# Side-chain replacements in a minibinder against a Brocadiales response regulator

The starting design was a 66-residue minibinder that laid two helices against a two-component response regulator from Candidatus Brocadiales. The target sequence may represent just one domain of that protein. All structures and binding outcomes here were predicted by computation, and none was measured in an experiment.

Target sequence: MHTILWMEGNKNQRLLYEQEFRLEGYDILTAPNGNKALIKIRRQRPDIIIMDVYMPKMGGIEAMGKILNEYRDVPIIIYTAYNNYKDNFMSWAADAYIVKSSDLTELKSKVKELLTDKVDAVKGAL

Starting design: MTAKGKTAYKSIVPIAVKQVRKSFRAQGIKNPPPKVYDREASKAIARMMAKWRKAERKLEAKEALQ

Modelled complex:
């Protein structure tokens, strides 16, 4: 069973994602901002991180920098309502960038893909 | 984006983020608005990536001559 850390500032969205992805068989940890996320990562290292860019207190860019400083091999998906970072460093430093929509199919597919690629990267893929 | 470029970004982003936080602290600003912080971090990342790309082009040119 894989563990997802989901960094999302909106409580109702955190509850929705938790329910939806637990039905897919994932263990879900949620955090409302980057500060709380880092505490949870240090206590239990997730297999993948999904994060919004706009969060209170610590936004996605600062959170990404701190995560990459300590947990460089954990895949990161940016999942946000905004596409203004799609063609810049956020989309390039993250392992995927997905604009929020009511259809979670793309996100579920990317999570599955990156968890497979994580295994291949550890084995020293070509 | 190439695999080399993606690896460079993963190395540079933490450095730039730390540098920007240190800069705000030196100005006595403990909690800059996230948008302001992120704008400064984006500038720092762009500068560091430009230096990285310049170094890569120089190395590639040297290898092509050998």
């Amino acid at each position: 069973m894989h563990t997802i850390l989901w960094m999302e500032g909106n409580k109702n969205q955190r509850l929705l994602y938790e329910q939806e992805f637990r039905l897919e068989g994932y263990d879900i940890l949620t955090a409302p901002n980057g500060n709380k996320a880092l505490i949870k990562i240090r206590r239990q290292r997730p297999d993948i991180i999904i994060m919004d860019v706009y969060m209170p207190k610590m936004g996605g860019i600062e959170a990404m920098g701190k995560i990459l400083n300590e947990y460089r091999d954990v895949p990161i998906i940016i999942y946000t309502a905004y596409n203004n970072y799609k063609d810049n460093f956020m989309s390039w430093a993250a392992d995927a960038y997905i604009v929020k929509s009511s259809d979670l199919t793309e996100l579920k597919s990317k999570v599955k893909e990156l968890l497979t690629d994580k295994v291949d990267a550890v084995k020293g893929a070509l | 984006m190439t695999a080399k470029g993606k690896t460079a970004y993963k190395s540079i982003v933490p450095i730039a983020v730390k540098q920007v936080r240190k800069s705000f602290r030196a100005q006595g600003i403990k909690n800059p608005p996230p948008k302001v912080y992120d704008r400064e971090a984006s500038k720092a990342i762009a500068r560091m990536m430009a230096k990285w790309r310049k170094a890569e082009r120089k190395l590639e040119a040297k290898e092509a001559l050998q």

Along the binder's first helix, Tyr9, Val13, Pro14 and Val17 covered a largely nonpolar target surface that included Ile61, Gly65, Leu68, Phe89 and Trp92. Around it, binder Lys10 and Arg21 formed salt bridges with target Asp95 and Glu62, respectively. The second helix set Tyr37 against target Glu62, Asp38 against target Ile61, and Ser42 and Ile45 against target Phe89. Each design below was made from, and compared with, the best one so far, called the baseline.

1. Binder Met1 to Asn and Lys6 to Val were made together. Met1 had rested on target Trp92, and Lys6 had hydrogen-bonded to the backbone of target Ala94. If both replacements were introduced, the prediction was that binding would stay about the same. Neither new residue kept a steady contact, although binder Lys10 and Asp38 gained hydrogen bonds to the target backbone. The old contacts may have been dispensable, or these gains may have offset their loss. The baseline was unchanged.

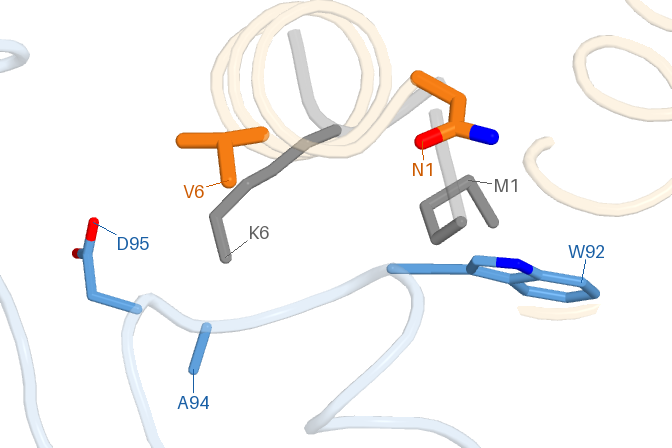
Binder Met1 to Asn and Lys6 to Val near target Trp92, Ala94 and Asp95, with old side chains gray, new ones orange and target residues blue. Dashes in these pictures mark polar contacts in a single prediction; the discussion ignores those that don't recur across predictions.

2. Binder Lys6 to Arg changed only the residue that bonded to the backbone of target Ala94. The replacement appeared inconsequential for predicted binding. Arginine formed a salt bridge with target Asp95 instead, probably trading one polar contact for another of similar worth. It was not kept.

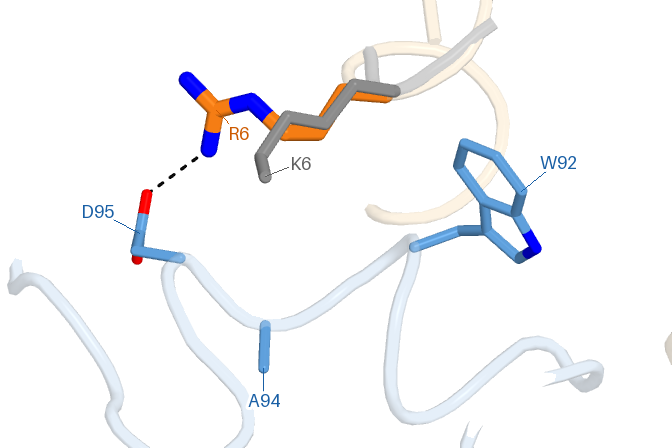
Binder Lys6 to Arg beside target Trp92, Ala94 and Asp95.

3. Binder Val13 to Ile enlarged a first-helix side chain that lay against target Leu68 and Phe89. With this replacement, the modelled association seemed to improve. Isoleucine kept those partners and also reached target Met64, suggesting that its extra carbon filled spare room on the hydrophobic surface. This design became the baseline.

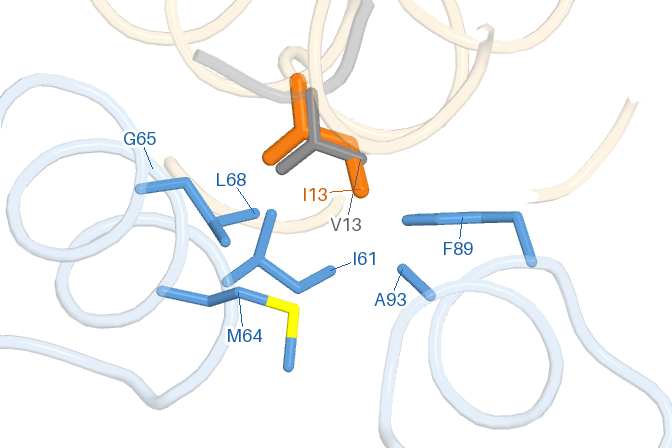
Binder Val13 to Ile among target residues including Met64, Leu68 and Phe89.

4. Binder Lys6 to Arg was tried on the new baseline, where the lysine touched target Trp92 and bonded to the backbone of target Ala94. If arginine was introduced here, binding was expected to remain much as it was. It hydrogen-bonded to the backbone of target Trp92, while binder Asp38 gained a bond to that of target Gly60. This looked like another even exchange, and Lys6 stayed.

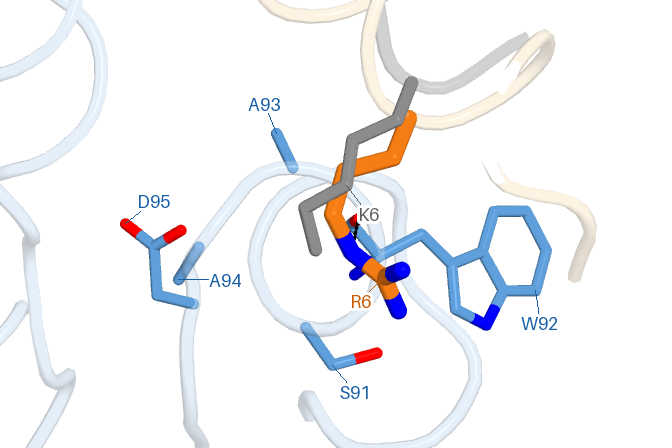
Binder Lys6 to Arg alongside target Ser91 through Asp95.

5. Binder Asp38 to Gly removed a second-helix side chain. The aspartate had touched target Gly59 and Ile61 and hydrogen-bonded to the backbone of target Glu62. The replacement appeared highly detrimental to predicted binding. The variant could not be placed on the target with confidence, so its contacts were unknown. Aspartate may suit the exposed backbone amides where the target's helix begins, and flexible glycine may also have loosened the binder's own helix. Asp38 was retained.

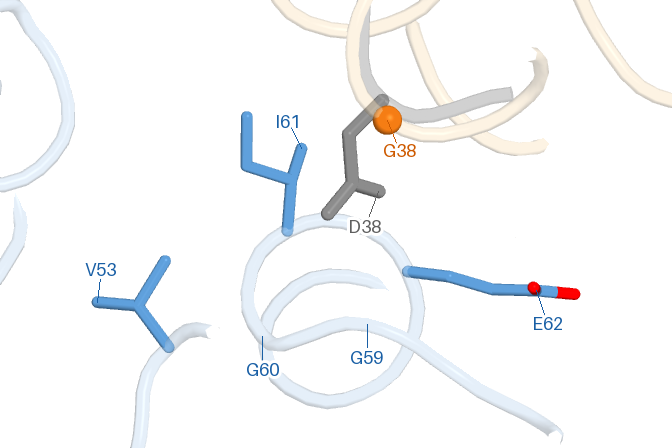
Binder Asp38 to Gly, laid onto the earlier design's pose, near target Gly59, Gly60, Ile61 and Glu62.

6. Binder Lys6 to Arg was paired with binder Lys54 to Val. Lys6 had contacted target Trp92 and Ala94, while Lys54, on the second helix, had no lasting target partner. With both replacements, the computed association seemed to hold. Arg6 bonded to the backbone of target Trp92 and formed a salt bridge with target Asp95, and binder Val54 stayed out of the interface. The rearranged contacts apparently offered no net benefit, and neither replacement was carried forward.

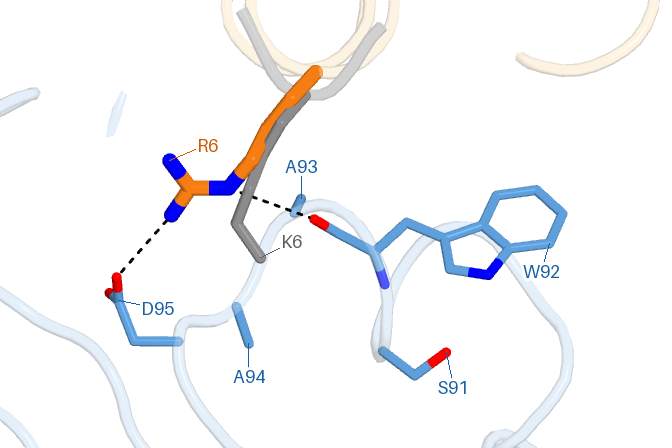
Binder Lys6 to Arg near target residues including Trp92, Ala94 and Asp95.

7. Binder Pro34 to Asn altered a residue early in the second helix that had leaned on Lys57 in a target loop. If asparagine was introduced, the prediction was that binding would improve greatly. Asn34 hydrogen-bonded to the backbone of target Met55. Proline cannot donate a hydrogen bond, so an amide was plausibly a better match for the loop's exposed backbone. The gain came despite the loss of bonds from binder Lys18 to target Asn69 and from binder Asp38 to target Glu62. This design became the baseline.

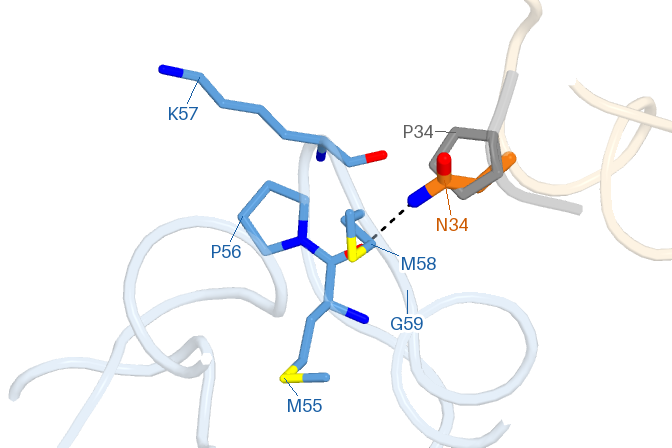
Binder Pro34 to Asn beside target Met55 through Gly59.

8. Binder Tyr9 to Leu came with Ala46 to Tyr. Tyr9 had lain against target Phe89 and Trp92, whereas Ala46, on the binder's second helix, had made no steady contact. The pair appeared beneficial to predicted binding. Leu9 touched target Phe89, Trp92 and Ala93, and binder Tyr46 also settled against the target's Phe89 and Trp92. Covering these aromatic rings from both helices may have helped, though neither replacement could be credited alone. Both joined Ile13 and Asn34 in the baseline.

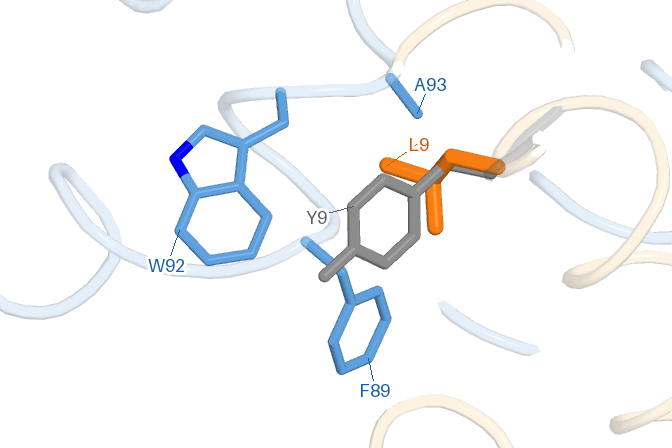
Binder Tyr9 to Leu with target Phe89, Trp92 and Ala93.

9. Binder Asn34 to Pro put the original residue back where asparagine now bonded to the backbone of target Met55 and Lys57. With proline, the modelled association seemed to deteriorate. It simply rested on target Lys57, and new bonds from binder Asp38 to the backbone of target Ile61 and Glu62 did not make up the difference. This supported the idea that hydrogen bonding to the loop mattered, and Asn34 stayed.

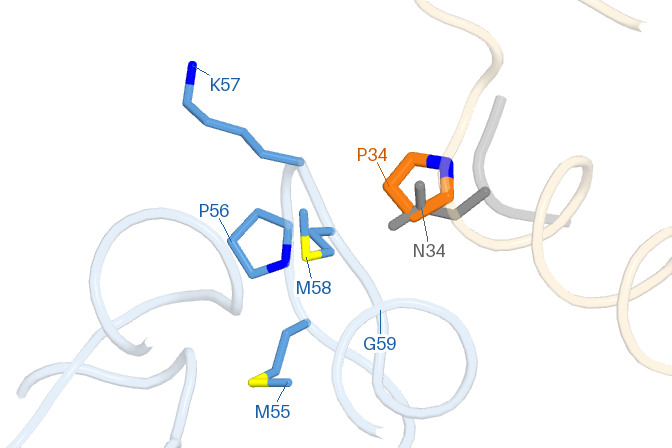
Binder Asn34 to Pro beside target Met55 through Gly59.

10. Binder Lys6 to Leu put a nonpolar side chain where lysine had bonded to the backbone of target Ala94 and paired with target Asp95. If leucine was introduced, binding was expected to stay about the same. It only grazed target Trp92 and Ala93. The lost polar contacts were probably worth little, as is common at interface edges where water competes for them. The baseline stood.

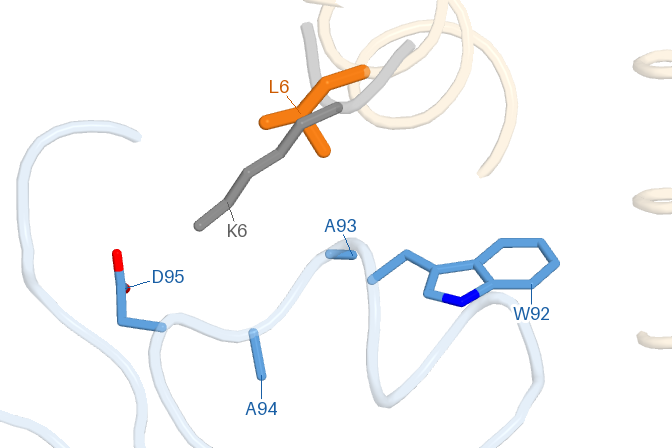
Binder Lys6 to Leu near target Trp92, Ala93, Ala94 and Asp95.

11. Binder Lys6 to Thr swapped the same partner of target Ala94 and Asp95 for a short polar residue. The replacement appeared to make little difference to predicted binding. Threonine just brushed target Trp92, reinforcing the impression that this position contributed little whatever its chemistry. It was not adopted.

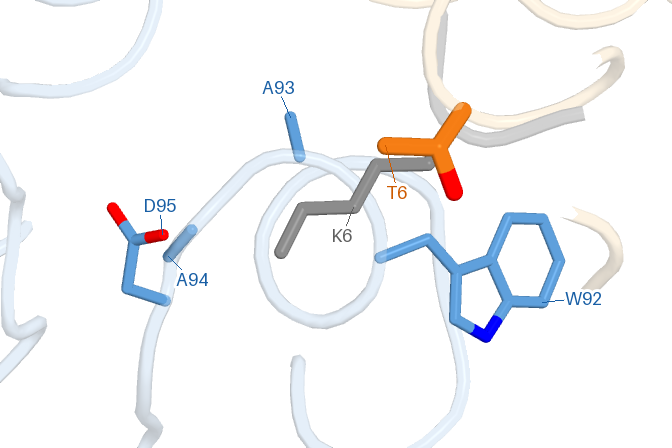
Binder Lys6 to Thr near target Trp92, Ala93, Ala94 and Asp95.

12. Binder Asp38 to Leu exchanged an acid touching target Ile61 for a hydrophobic residue of similar shape. With leucine, the computed association seemed to deteriorate sharply. Leu38 still touched target Ile61, but contacts shifted elsewhere: binder Leu9 lost target Phe89, and binder Lys10 lost its backbone hydrogen bond to target Arg72. Taken with the glycine result, this suggested a preference for a small, negatively charged side chain at the start of the target helix, though the local contacts did not explain so large a drop. Asp38 stayed.

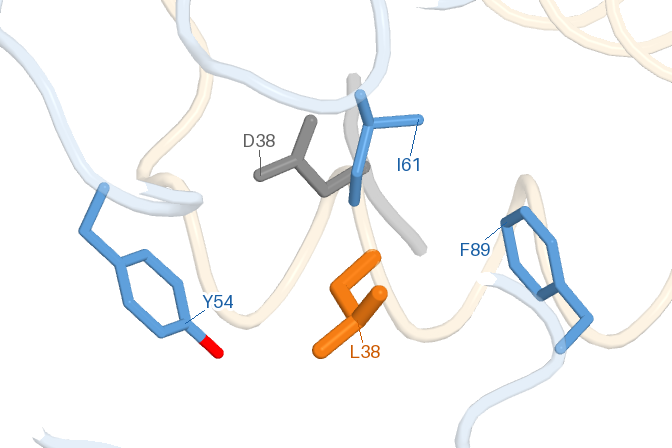
Binder Asp38 to Leu with target Tyr54, Ile61 and Phe89.

13. Binder Val17 to Arg placed a long, charged residue where valine had fitted against target Ile61, Glu62 and Gly65. If arginine was introduced, the prediction was that binding would weaken greatly. Arg17 formed a salt bridge with target Glu62 but gave up the other partners, and binder Asn34 lost its bond to target Met55. A compact side chain probably suited the close approach allowed by target Gly65, and a charge pair was no substitute. Val17 was retained.

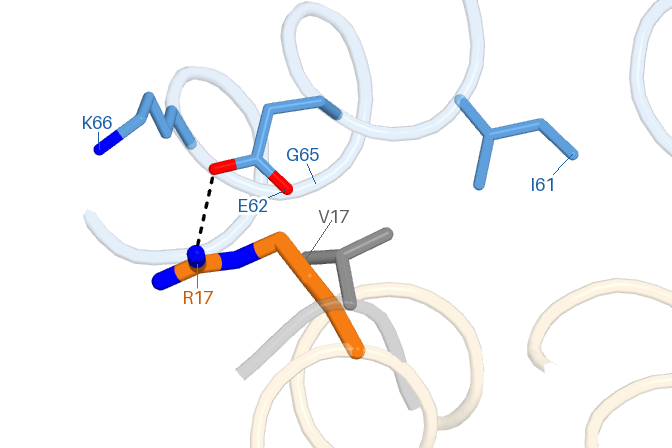
Binder Val17 to Arg with target Ile61, Glu62, Gly65 and Lys66.

14. Binder Leu9 to Ala shortened a side chain that had touched target Phe89, Trp92 and Ala93. The replacement appeared inconsequential for modelled binding. Alanine reached only target Ala93, while binder Met49 picked up contact with target Trp92. That contact, perhaps along with binder Tyr46, may have kept the aromatic patch covered. The baseline kept Leu9.

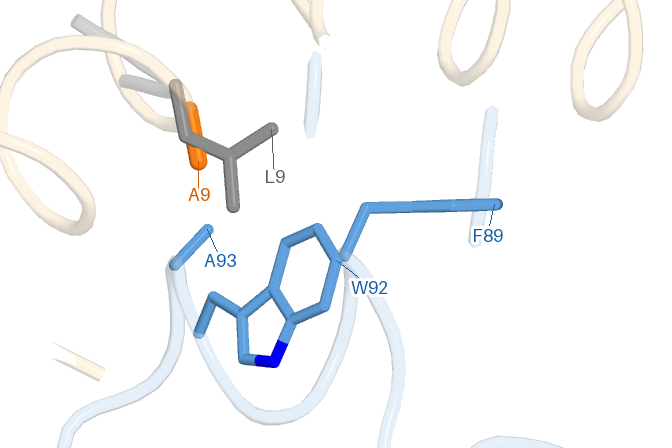
Binder Leu9 to Ala with target Phe89, Trp92 and Ala93.

15. Binder Ile45 to Tyr put an aromatic ring on the second helix where isoleucine had met target Phe89. With tyrosine, the predicted association seemed to deteriorate severely. No reliable bound arrangement emerged, so contacts could not supply a reason, but the ring may have been too bulky for the space. It was not kept.

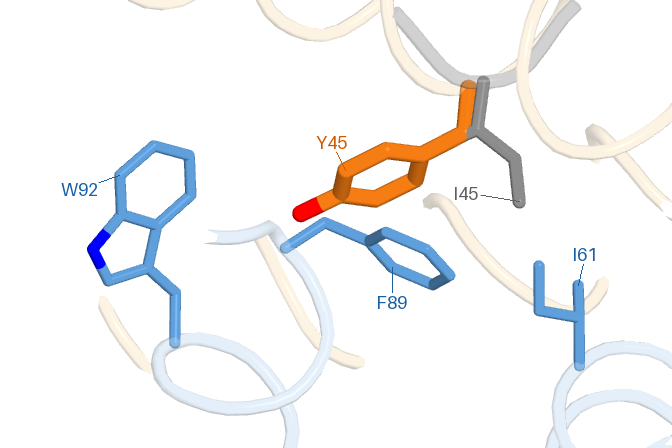
Binder Ile45 to Tyr near target Ile61, Phe89 and Trp92.

16. Binder Ile45 to Trp changed the same neighbor of target Phe89. If tryptophan was introduced, binding was expected to become far weaker. Again, the binder's position on the target was uncertain. The two aromatic results were consistent with a snug site better suited to a smaller aliphatic residue, and Ile45 stayed.

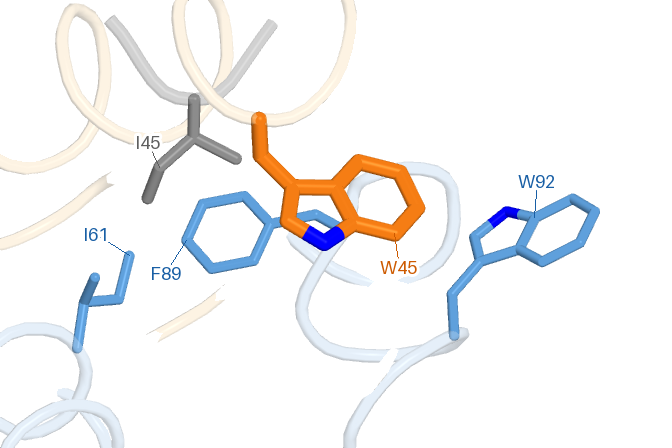
Binder Ile45 to Trp near target Ile61, Phe89 and Trp92.

17. Binder Asn34 to Ser was combined with Tyr37 to Thr. Asn34 had bonded to the backbone of target Met55 and Lys57, and binder Tyr37 had lain against target Glu62. The pair appeared strongly detrimental to predicted binding. Ser34 touched target Met58 without those hydrogen bonds, binder Thr37 scarcely reached target Glu62, and binder Val17 lost target Gly65. Both new side chains may have been too short, but their effects could not be separated. Neither was carried forward.

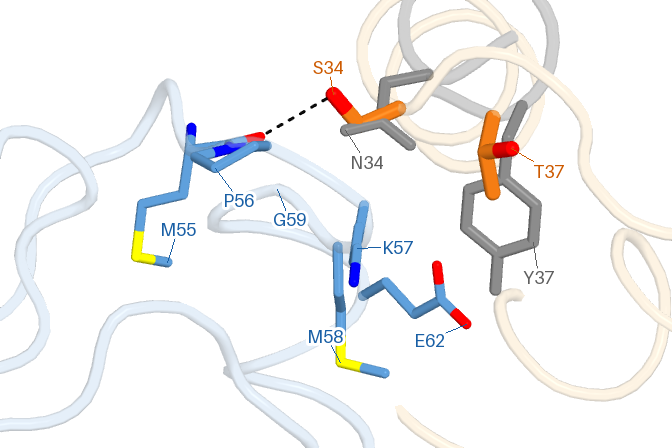
Binder Asn34 to Ser and Tyr37 to Thr with target Met55 through Gly59 and Glu62.

18. Binder Tyr37 to Asn changed only the aromatic residue resting on target Glu62. With asparagine, the modelled association seemed to deteriorate steeply. Asn37 hydrogen-bonded to target Glu62, but binder Lys10 lost its hold on target Arg72, and binder Val17 again lost target Gly65. Tyrosine's broad ring may have helped seat the whole binder in a way that small polar residues could not. The baseline was unchanged.

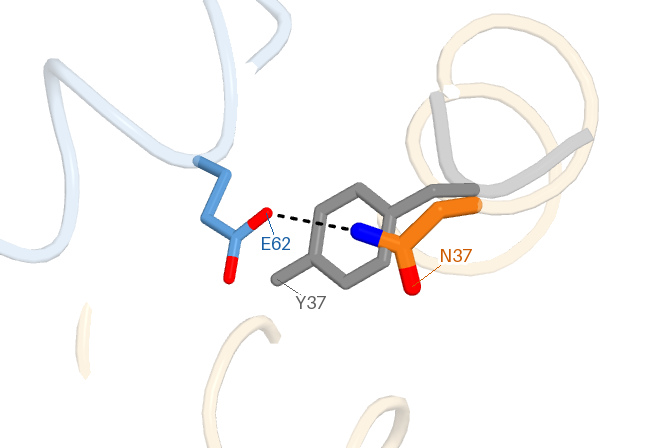
Binder Tyr37 to Asn beside target Glu62.

The best overall was design 8, which carried the binder replacements Tyr9 to Leu, Val13 to Ile, Pro34 to Asn and Ala46 to Tyr. Its predicted binding was far better than that of the starting design, and its interface was modelled with confidence.

Final design: MTAKGKTALKSIIPIAVKQVRKSFRAQGIKNPPNKVYDREASKAIYRMMAKWRKAERKLEAKEALQ

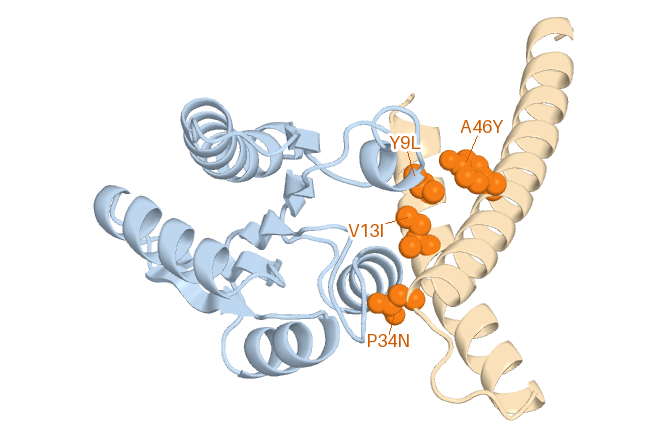
The whole final complex, with the target pale blue, the binder pale orange and the side chains that differ from the start shown as orange spheres.

Against this target, the predictions favored closely fitted hydrophobic residues at the center of the interface: isoleucine at binder position 13 to reach target Met64, Leu68 and Phe89, compact valine at 17 over target Gly65, and isoleucine at 45 against target Phe89. Binder Leu9 and Tyr46 were favored as a pair around target Phe89 and Trp92, although position 9 then tolerated alanine. Early in the binder's second helix, the predictions favored asparagine at 34 for hydrogen bonding to the target loop, tyrosine at 37 against target Glu62, and aspartate at 38 beside target Ile61.

The predictions argued against arginine at binder position 17, proline at 34, a small polar residue at 37, glycine or leucine at 38, and large aromatics at 45. Position 6 accepted every residue tried without a clear gain. A new salt bridge or hydrogen bond to target Glu62 did not pay off in predicted binding when it came at the expense of close packing.